Biochemist: Methionine stands out at this site, its flexible, greasy side chain recurring along the helices. The target is a universal stress protein from Deinococcus: MLNNDADQAAPQSYHRILVATGGAAHSQKAVERAIGLAQQFGAVLDVVVVVPTQRGVMASMAAGIPGSGEMEEQIAQSLHDVREAHLKAVVARAEQAGLNVYPHLRSAARAADVILDIAAETGADLIVLGRRHTTALSANLAGSVGLSVSRAALVDVLITH

The starting design is a 63-residue minibinder: SEAVELAIKLYKKIEENNFKKYLRFLKDLLRYIIKTGEESDEDLVKIFKIIAEHFEKELKEKQ

Modelled complex:
Amino acid sequence: MLNNDADQAAPQSYHRILVATGGAAHSQKAVERAIGLAQQFGAVLDVVVVVPTQRGVMASMAAGIPGSGEMEEQIAQSLHDVREAHLKAVVARAEQAGLNVYPHLRSAARAADVILDIAAETGADLIVLGRRHTTALSANLAGSVGLSVSRAALVDVLITH
Amino acid sequence: SEAVELAIKLYKKIEENNFKKYLRFLKDLLRYIIKTGEESDEDLVKIFKIIAEHFEKELKEKQ
Repeated sequence: MLNNDADQAAPQSYHRILVATGGAAHSQKAVERAIGLAQQFGAVLDVVVVVPTQRGVMASMAAGIPGSGEMEEQIAQSLHDVREAHLKAVVARAEQAGLNVYPHLRSAARAADVILDIAAETGADLIVLGRRHTTALSANLAGSVGLSVSRAALVDVLITH
Repeated sequence: SEAVELAIKLYKKIEENNFKKYLRFLKDLLRYIIKTGEESDEDLVKIFKIIAEHFEKELKEKQ
């Protein structure tokens, strides 16, 4: 007499998954989770990497330091290079997994804003984020991007540990 | 953490030499980087080394 109708409920499906990743080792779990989910659902994968420093912002912070233009350029280039290499590696891994993947490299002060903007632009129905690596310098930011995205997102958000 | 150790050393050296503009820059950059929150320890080490190199160059020019 057991009714199996509950087993026939329409499964949740994702068609377009966005994963936001930094450069830290702890974000690798978010990338692997997003790839696995995209394979499972046959979803398109968008990979977003945000570069935290723009040259205009750097120049404003370095105002009044003599000869600081070289320092500013080196910092900006270092941040860009690390993030670009990470994005390329994630895209390559996703392509090897057989996914339709689109890269997004953005320079912004607030990662959460960029993540939400791209999710809206692409029509993502799932956002995957990693837990931020905590260091003494970043301890006060534990979960801040994930919290900001979760509070403002209109779609499912998955935060990996 | 290597990044924390470098930050402390850099901060102390800048402070000991009364280079207020570098100190302000270091503080502002750290706040900006922490606000975005995507930097690994390796990223921070590279940034701190760049700042340290330019600061040392300025110190030598004042001798």

How do they meet?

Structural biologist: The binder's second and third helices cover a hydrophobic patch including the target's M58, M61, M71 and I75, while the loop between them reaches the target's R83 and R132. All structures and outcomes here are computed predictions about the interface, not measurements.

Biochemist: Trial 1 makes I50E and K57Q in the binder's third helix. What happens?

Structural biologist: Predicted affinity falls sharply. I50 lies against the target's Q74 and I75, whereas glutamate keeps only I75. Position 57 loses a faint touch on the target's E70. A charge beside a hydrophobic patch is the likely cost, though the changes aren't separated.

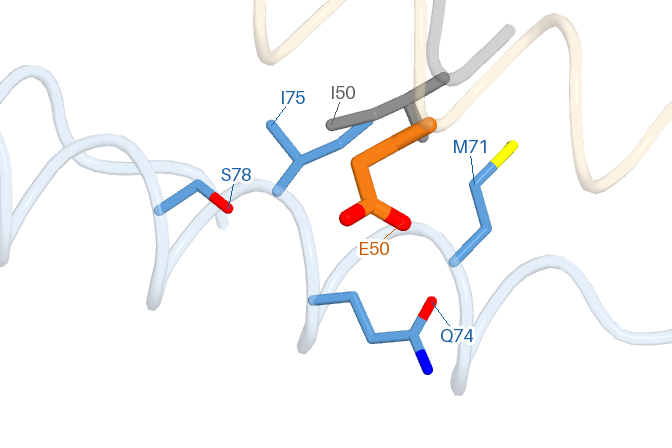
I50E near the target's M71, Q74 and I75, with the old side chain gray, the new one orange and target residues blue. Each close-up shows one of several predicted models, with close polar atoms joined by dashes; the description keeps to bonds found in a majority of the models.

Biochemist: And trial 2, Y32R in the second helix with D43W in the third?

Structural biologist: The pair is predicted to be neutral and isn't kept. Arginine retains the target's V57 but loses tyrosine's hydrogen bond to the T53 backbone. Tryptophan trades a salt bridge with the target's R83 for contact with S78 and L79, and the binder repositions. Gains and losses may cancel.

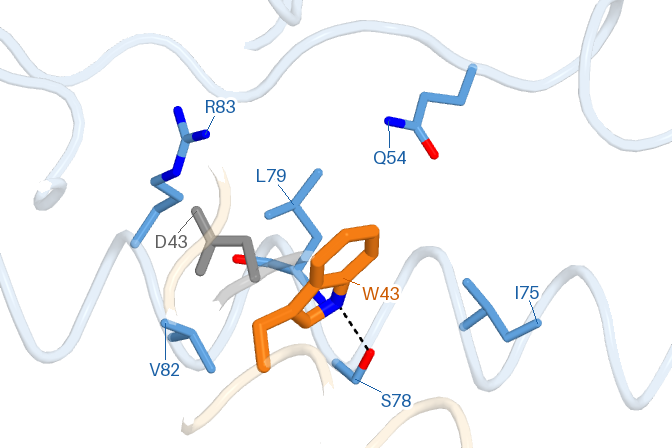
D43W with the target's S78, L79, V82 and R83.

Biochemist: Trial 3 puts L29A and L30G into the second helix.

Structural biologist: That ranks worse. L29 touches the target's M58 and M61, but alanine reaches only M58. L30 merely grazes the target's L137, so glycine may matter more by destabilizing the helix.

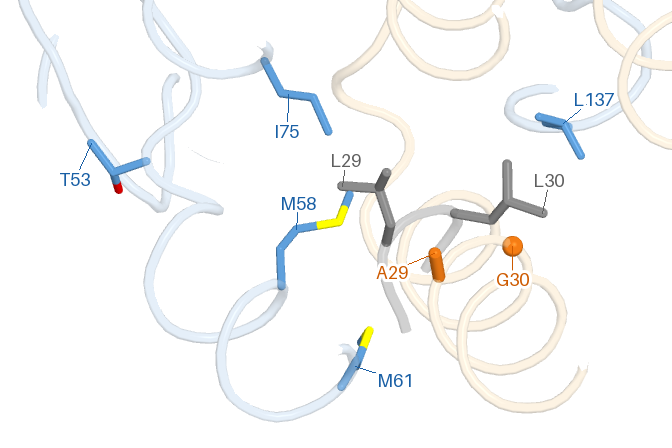
L29A and L30G with the target's M58, M61 and L137.

Biochemist: What about I47W and H54Y, both in the third helix, in trial 4?

Structural biologist: Predicted binding is reduced. Tryptophan adds the target's Q54 and M58 to isoleucine's partners, I75 and L79. Tyrosine keeps histidine's contact with the target's M71, adds E70 and hydrogen-bonds to Q74. These richer contacts don't explain the decline.

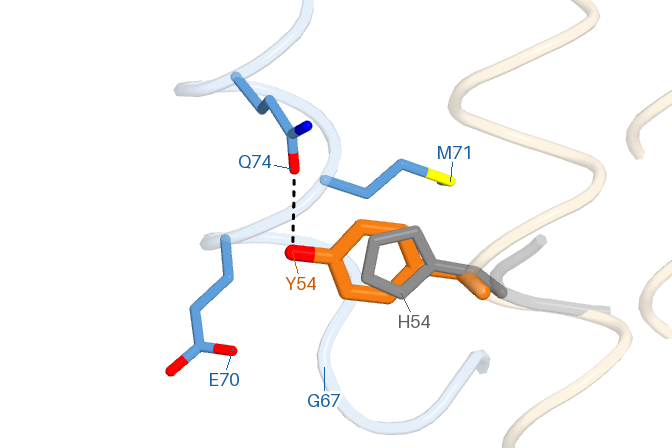
H54Y with the target's E70, M71 and Q74.

Biochemist: Trial 5 pairs I34Q, in the second helix, with K62R near the C-terminus.

Structural biologist: Predicted binding is essentially unchanged, so neither is kept. I34 rests on the target's L137, which glutamine only brushes, suggesting that contact is dispensable. Position 62 makes no lasting contact either way.

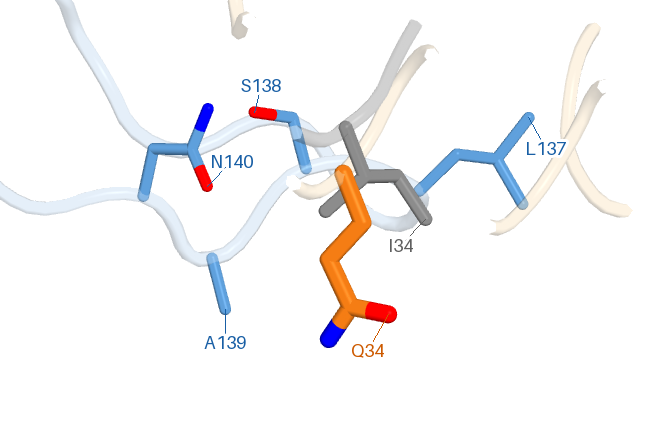
I34Q near the target's L137, S138 and A139, with the old binder overlaid on the new pose.

Biochemist: How does trial 6 fare, with Y22L, Y32F and I34F in the second helix?

Structural biologist: It is less likely to bind, by the model. Leucine loses tyrosine's contact with the target's I65, and the binder's K21 leaves G64. F32 gives up the hydrogen bond to the target's T53, though both phenylalanines spread over more hydrophobic surface. Losing hold of the target's loop may outweigh that.

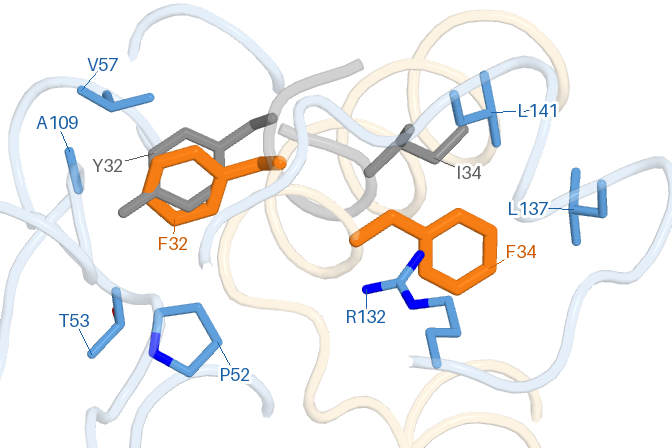
Y32F and I34F with the target's P52, V57, L137 and L141.

Biochemist: Trial 7 has A7R in the first helix and E39Q in the loop.

Structural biologist: Together they are predicted to be deleterious. Position 7 stays off the interface. Neutral glutamine forfeits E39's salt bridge with the target's R83 and only skims P52 and T135, so the cost may be a contact lost without replacement.

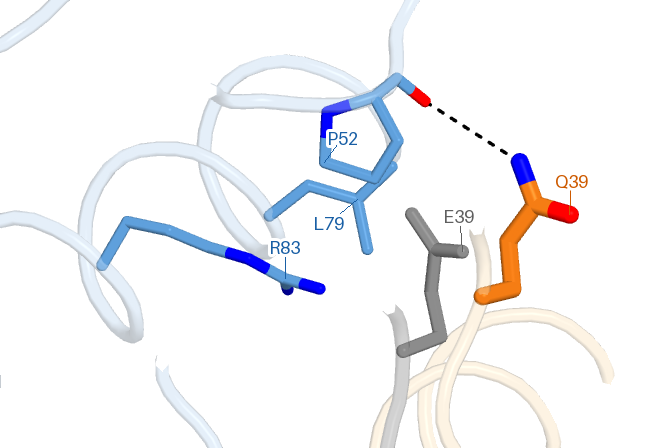
E39Q with the target's P52, L79 and R83.

Biochemist: And trial 8, G37E in the loop plus K46T and H54K in the third helix?

Structural biologist: Predicted affinity falls. G37's backbone hydrogen bond to the target's R132 disappears, and the binder sits differently. T46 settles against the target's S78 and L79, while K54 keeps M71 and bonds to the P66 backbone. The loop may need glycine's flexibility, but that isn't isolated.

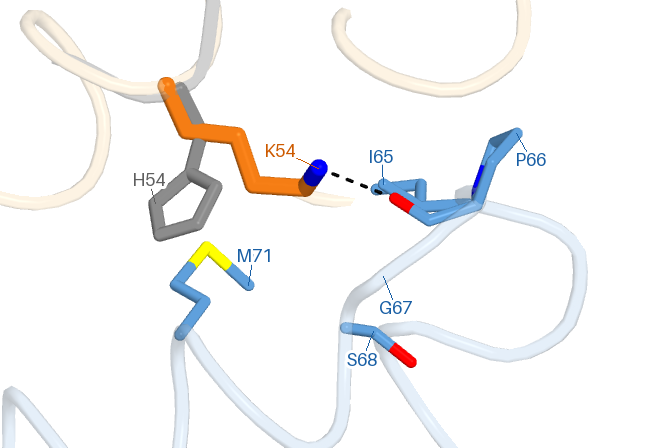
H54K with the target's P66, G67 and M71, the old binder overlaid on the new pose.

Biochemist: Trial 9 combines L30W, Y32S and H54W.

Structural biologist: It ranks about level, leaving the starting design as the running best. W30 finds no stable partner, and serine retains only a trace of tyrosine's contact with the target's V57. W54 covers the target's G67, E70 and M71 and hydrogen-bonds to Q74, perhaps compensating.

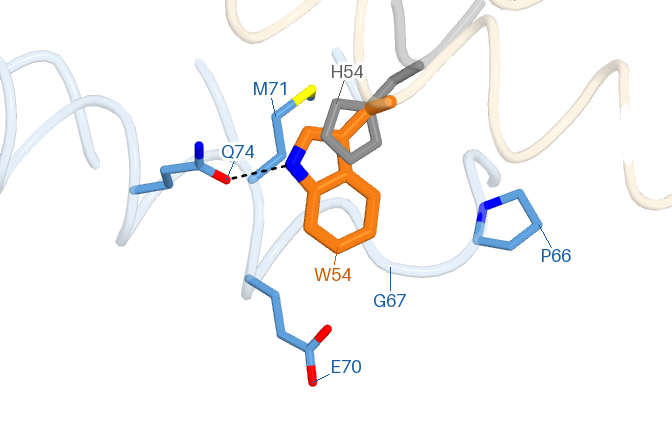
H54W with the target's G67, E70, M71 and Q74.

Biochemist: What do D43N and H54F do in trial 10?

Structural biologist: Predicted binding is improved, making this the running best. Asparagine swaps the salt bridge with the target's R83 for a hydrogen bond to S78. Phenylalanine extends from the target's M71 to E70 and Q74, and the binder's Y22 now meets M71 too. Enclosing methionine with rings plausibly helps, though tyrosine and tryptophan at 54 brought no net gain alongside other changes.

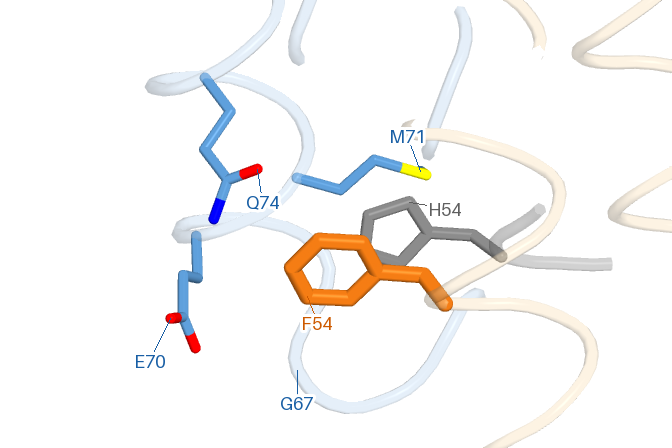
H54F with the target's E70, M71 and Q74.

Biochemist: Trial 11 adds Y22W and N43E to that design.

Structural biologist: It ranks better, and both carry forward. Tryptophan keeps the target's I65 and M71. Glutamate drops the bond to the target's S78 but restores the R83 salt bridge, its longer chain lying along L79 and V82. The binder's loop gains hydrogen bonds to the target's R83 and Q54, although F25 loses I75. Combining charge pairing with packing may be the advantage.

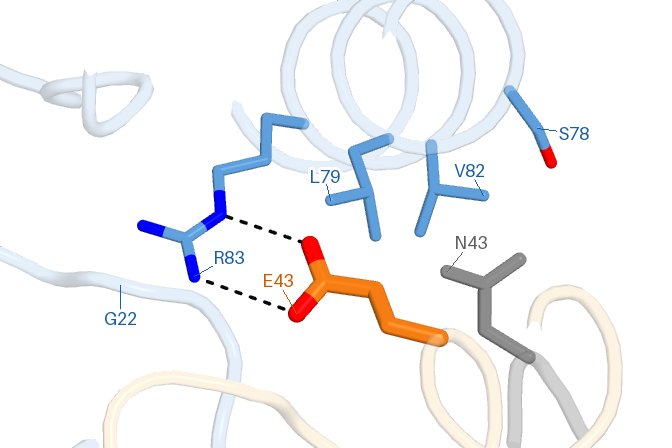
N43E with the target's L79, V82 and R83.

Biochemist: And E38I, in the loop, with E43Y in trial 12?

Structural biologist: That combination is predicted to be deleterious. Isoleucine reaches the target's P52 but loses the backbone hydrogen bond to R83. Tyrosine still touches the target's V82 and R83, without the salt bridge, and the binder moves. Weaker anchoring at that arginine is a plausible cause.

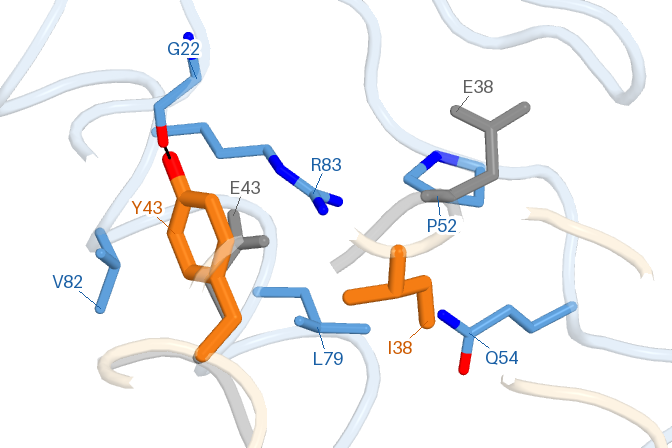
E43Y and E38I with the target's P52, V82 and R83, the old binder overlaid on the new pose.

Biochemist: Trial 13 makes K21Q and K35R in the second helix.

Structural biologist: Predicted affinity holds steady, and neither is kept. K21 rests against the target's G64, while glutamine only grazes A63 and I65. R35 newly brushes the target's L141. Both positions look peripheral.

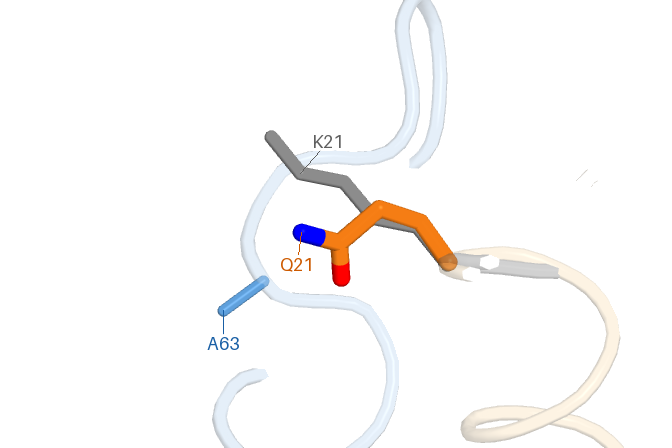
K21Q near the target's A63, with the old binder overlaid on the new pose.

Biochemist: Trial 14 repeats K21Q and K35R, adding I51V in the third helix.

Structural biologist: Again it is predicted to be neutral and isn't adopted. Here Q21 keeps the target's G64, and R35 stays clear. Valine contacts the target's M71 where isoleucine contacts I75. Comparison with trial 13 suggests the smaller hydrophobic side chain is tolerated.

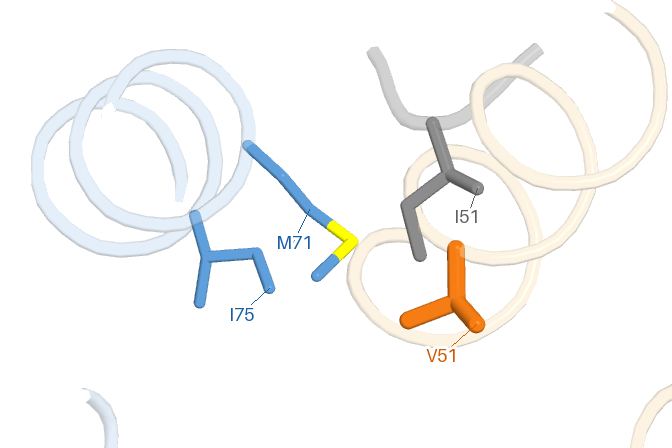
I51V with the target's M71 and I75.

Biochemist: What about trial 15, E16R in the first helix with E38L and E39Y in the loop?

Structural biologist: Predicted affinity rises, and all three join the running best. Position 16 remains off the interface. Leucine reaches the target's P52 and, unlike isoleucine earlier, keeps the backbone bond to R83. Tyrosine exchanges a hydrogen bond to the target's Q54 for packing against L79. Added hydrophobic cover with the arginine still held may explain it.

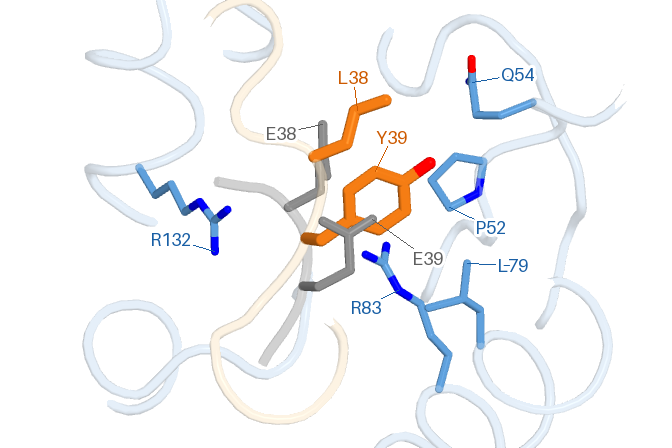
E39Y and E38L with the target's P52, Q54, L79 and R83.

Biochemist: Trial 16 brings K21Q, I34K and, in the third helix, E53K.

Structural biologist: Predicted binding is unchanged, so the running best stands. Two previously uninvolved positions gain hydrogen bonds, K34 through backbone to the target's S138 and K53 to Q74. But Q21 only skims the target's G64, and the binder's I51 loses I75. Such edge bonds may add little, since water competes for them.

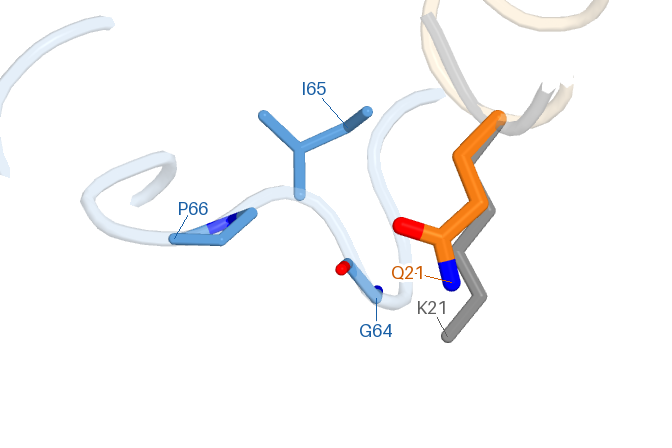
K21Q with the target's G64, I65 and P66.

Biochemist: And trial 17, D28E, L29K and T36I in the second helix?

Structural biologist: It ranks far worse. Positions 28 and 29 both lose the target's M61, and lysine loses M58 too, merely brushing S60. Position 36 makes no lasting contact. The binder shifts, pulling F25 off the target's M58 and W22 off M71. A charge facing the methionines is the likeliest culprit.

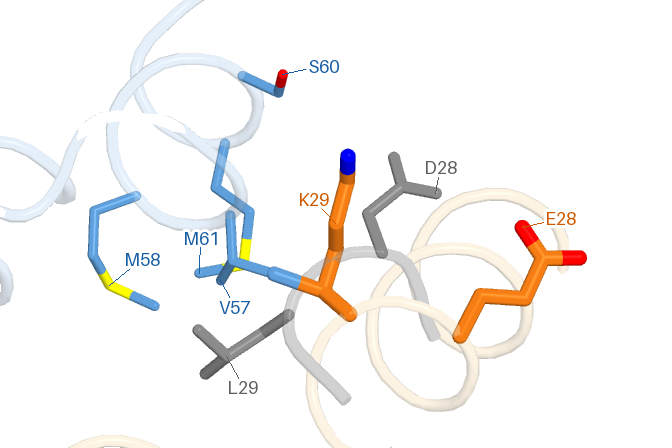
L29K and D28E with the target's M58, S60 and M61.

Biochemist: Which design comes out best overall?

Structural biologist: The one from trial 15, carrying E16R, Y22W, E38L, E39Y, D43E and H54F. It ranks far better than the start, with a confidently predicted interface: SEAVELAIKLYKKIERNNFKKWLRFLKDLLRYIIKTGLYSDEELVKIFKIIAEFFEKELKEKQ

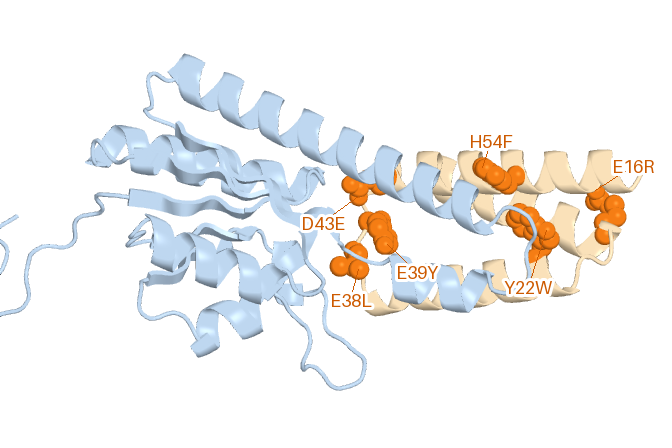
The final complex, target pale blue and binder pale orange, with side chains that differ from the start as orange spheres.

Biochemist: So what does this target want from a binder?

Structural biologist: The predictions favor hydrophobic cover for its methionines and an anchor at its arginines, though most changes come in groups, so individual credit is inferred. The binder's aromatic W22, F25 and F54 surround the target's M71, while F25 and L29 cover M58 and M61. Aliphatic side chains at binder positions 47, 50 and 51 suit the surface around the target's I75. The binder's E43 pairs with R83, the backbones of G37 and L38 hold R132 and R83, and L38 and Y39 cover the target's P52 and L79.

Binder positions 21, 34 and 35 look permissive. The predictions argue against charge at 29 or 50, shrinking 22 or 29, replacing G37, and giving up R83 without a compensating contact. Nor do they reward bulk for its own sake, as the design with tryptophan at 47 suggests.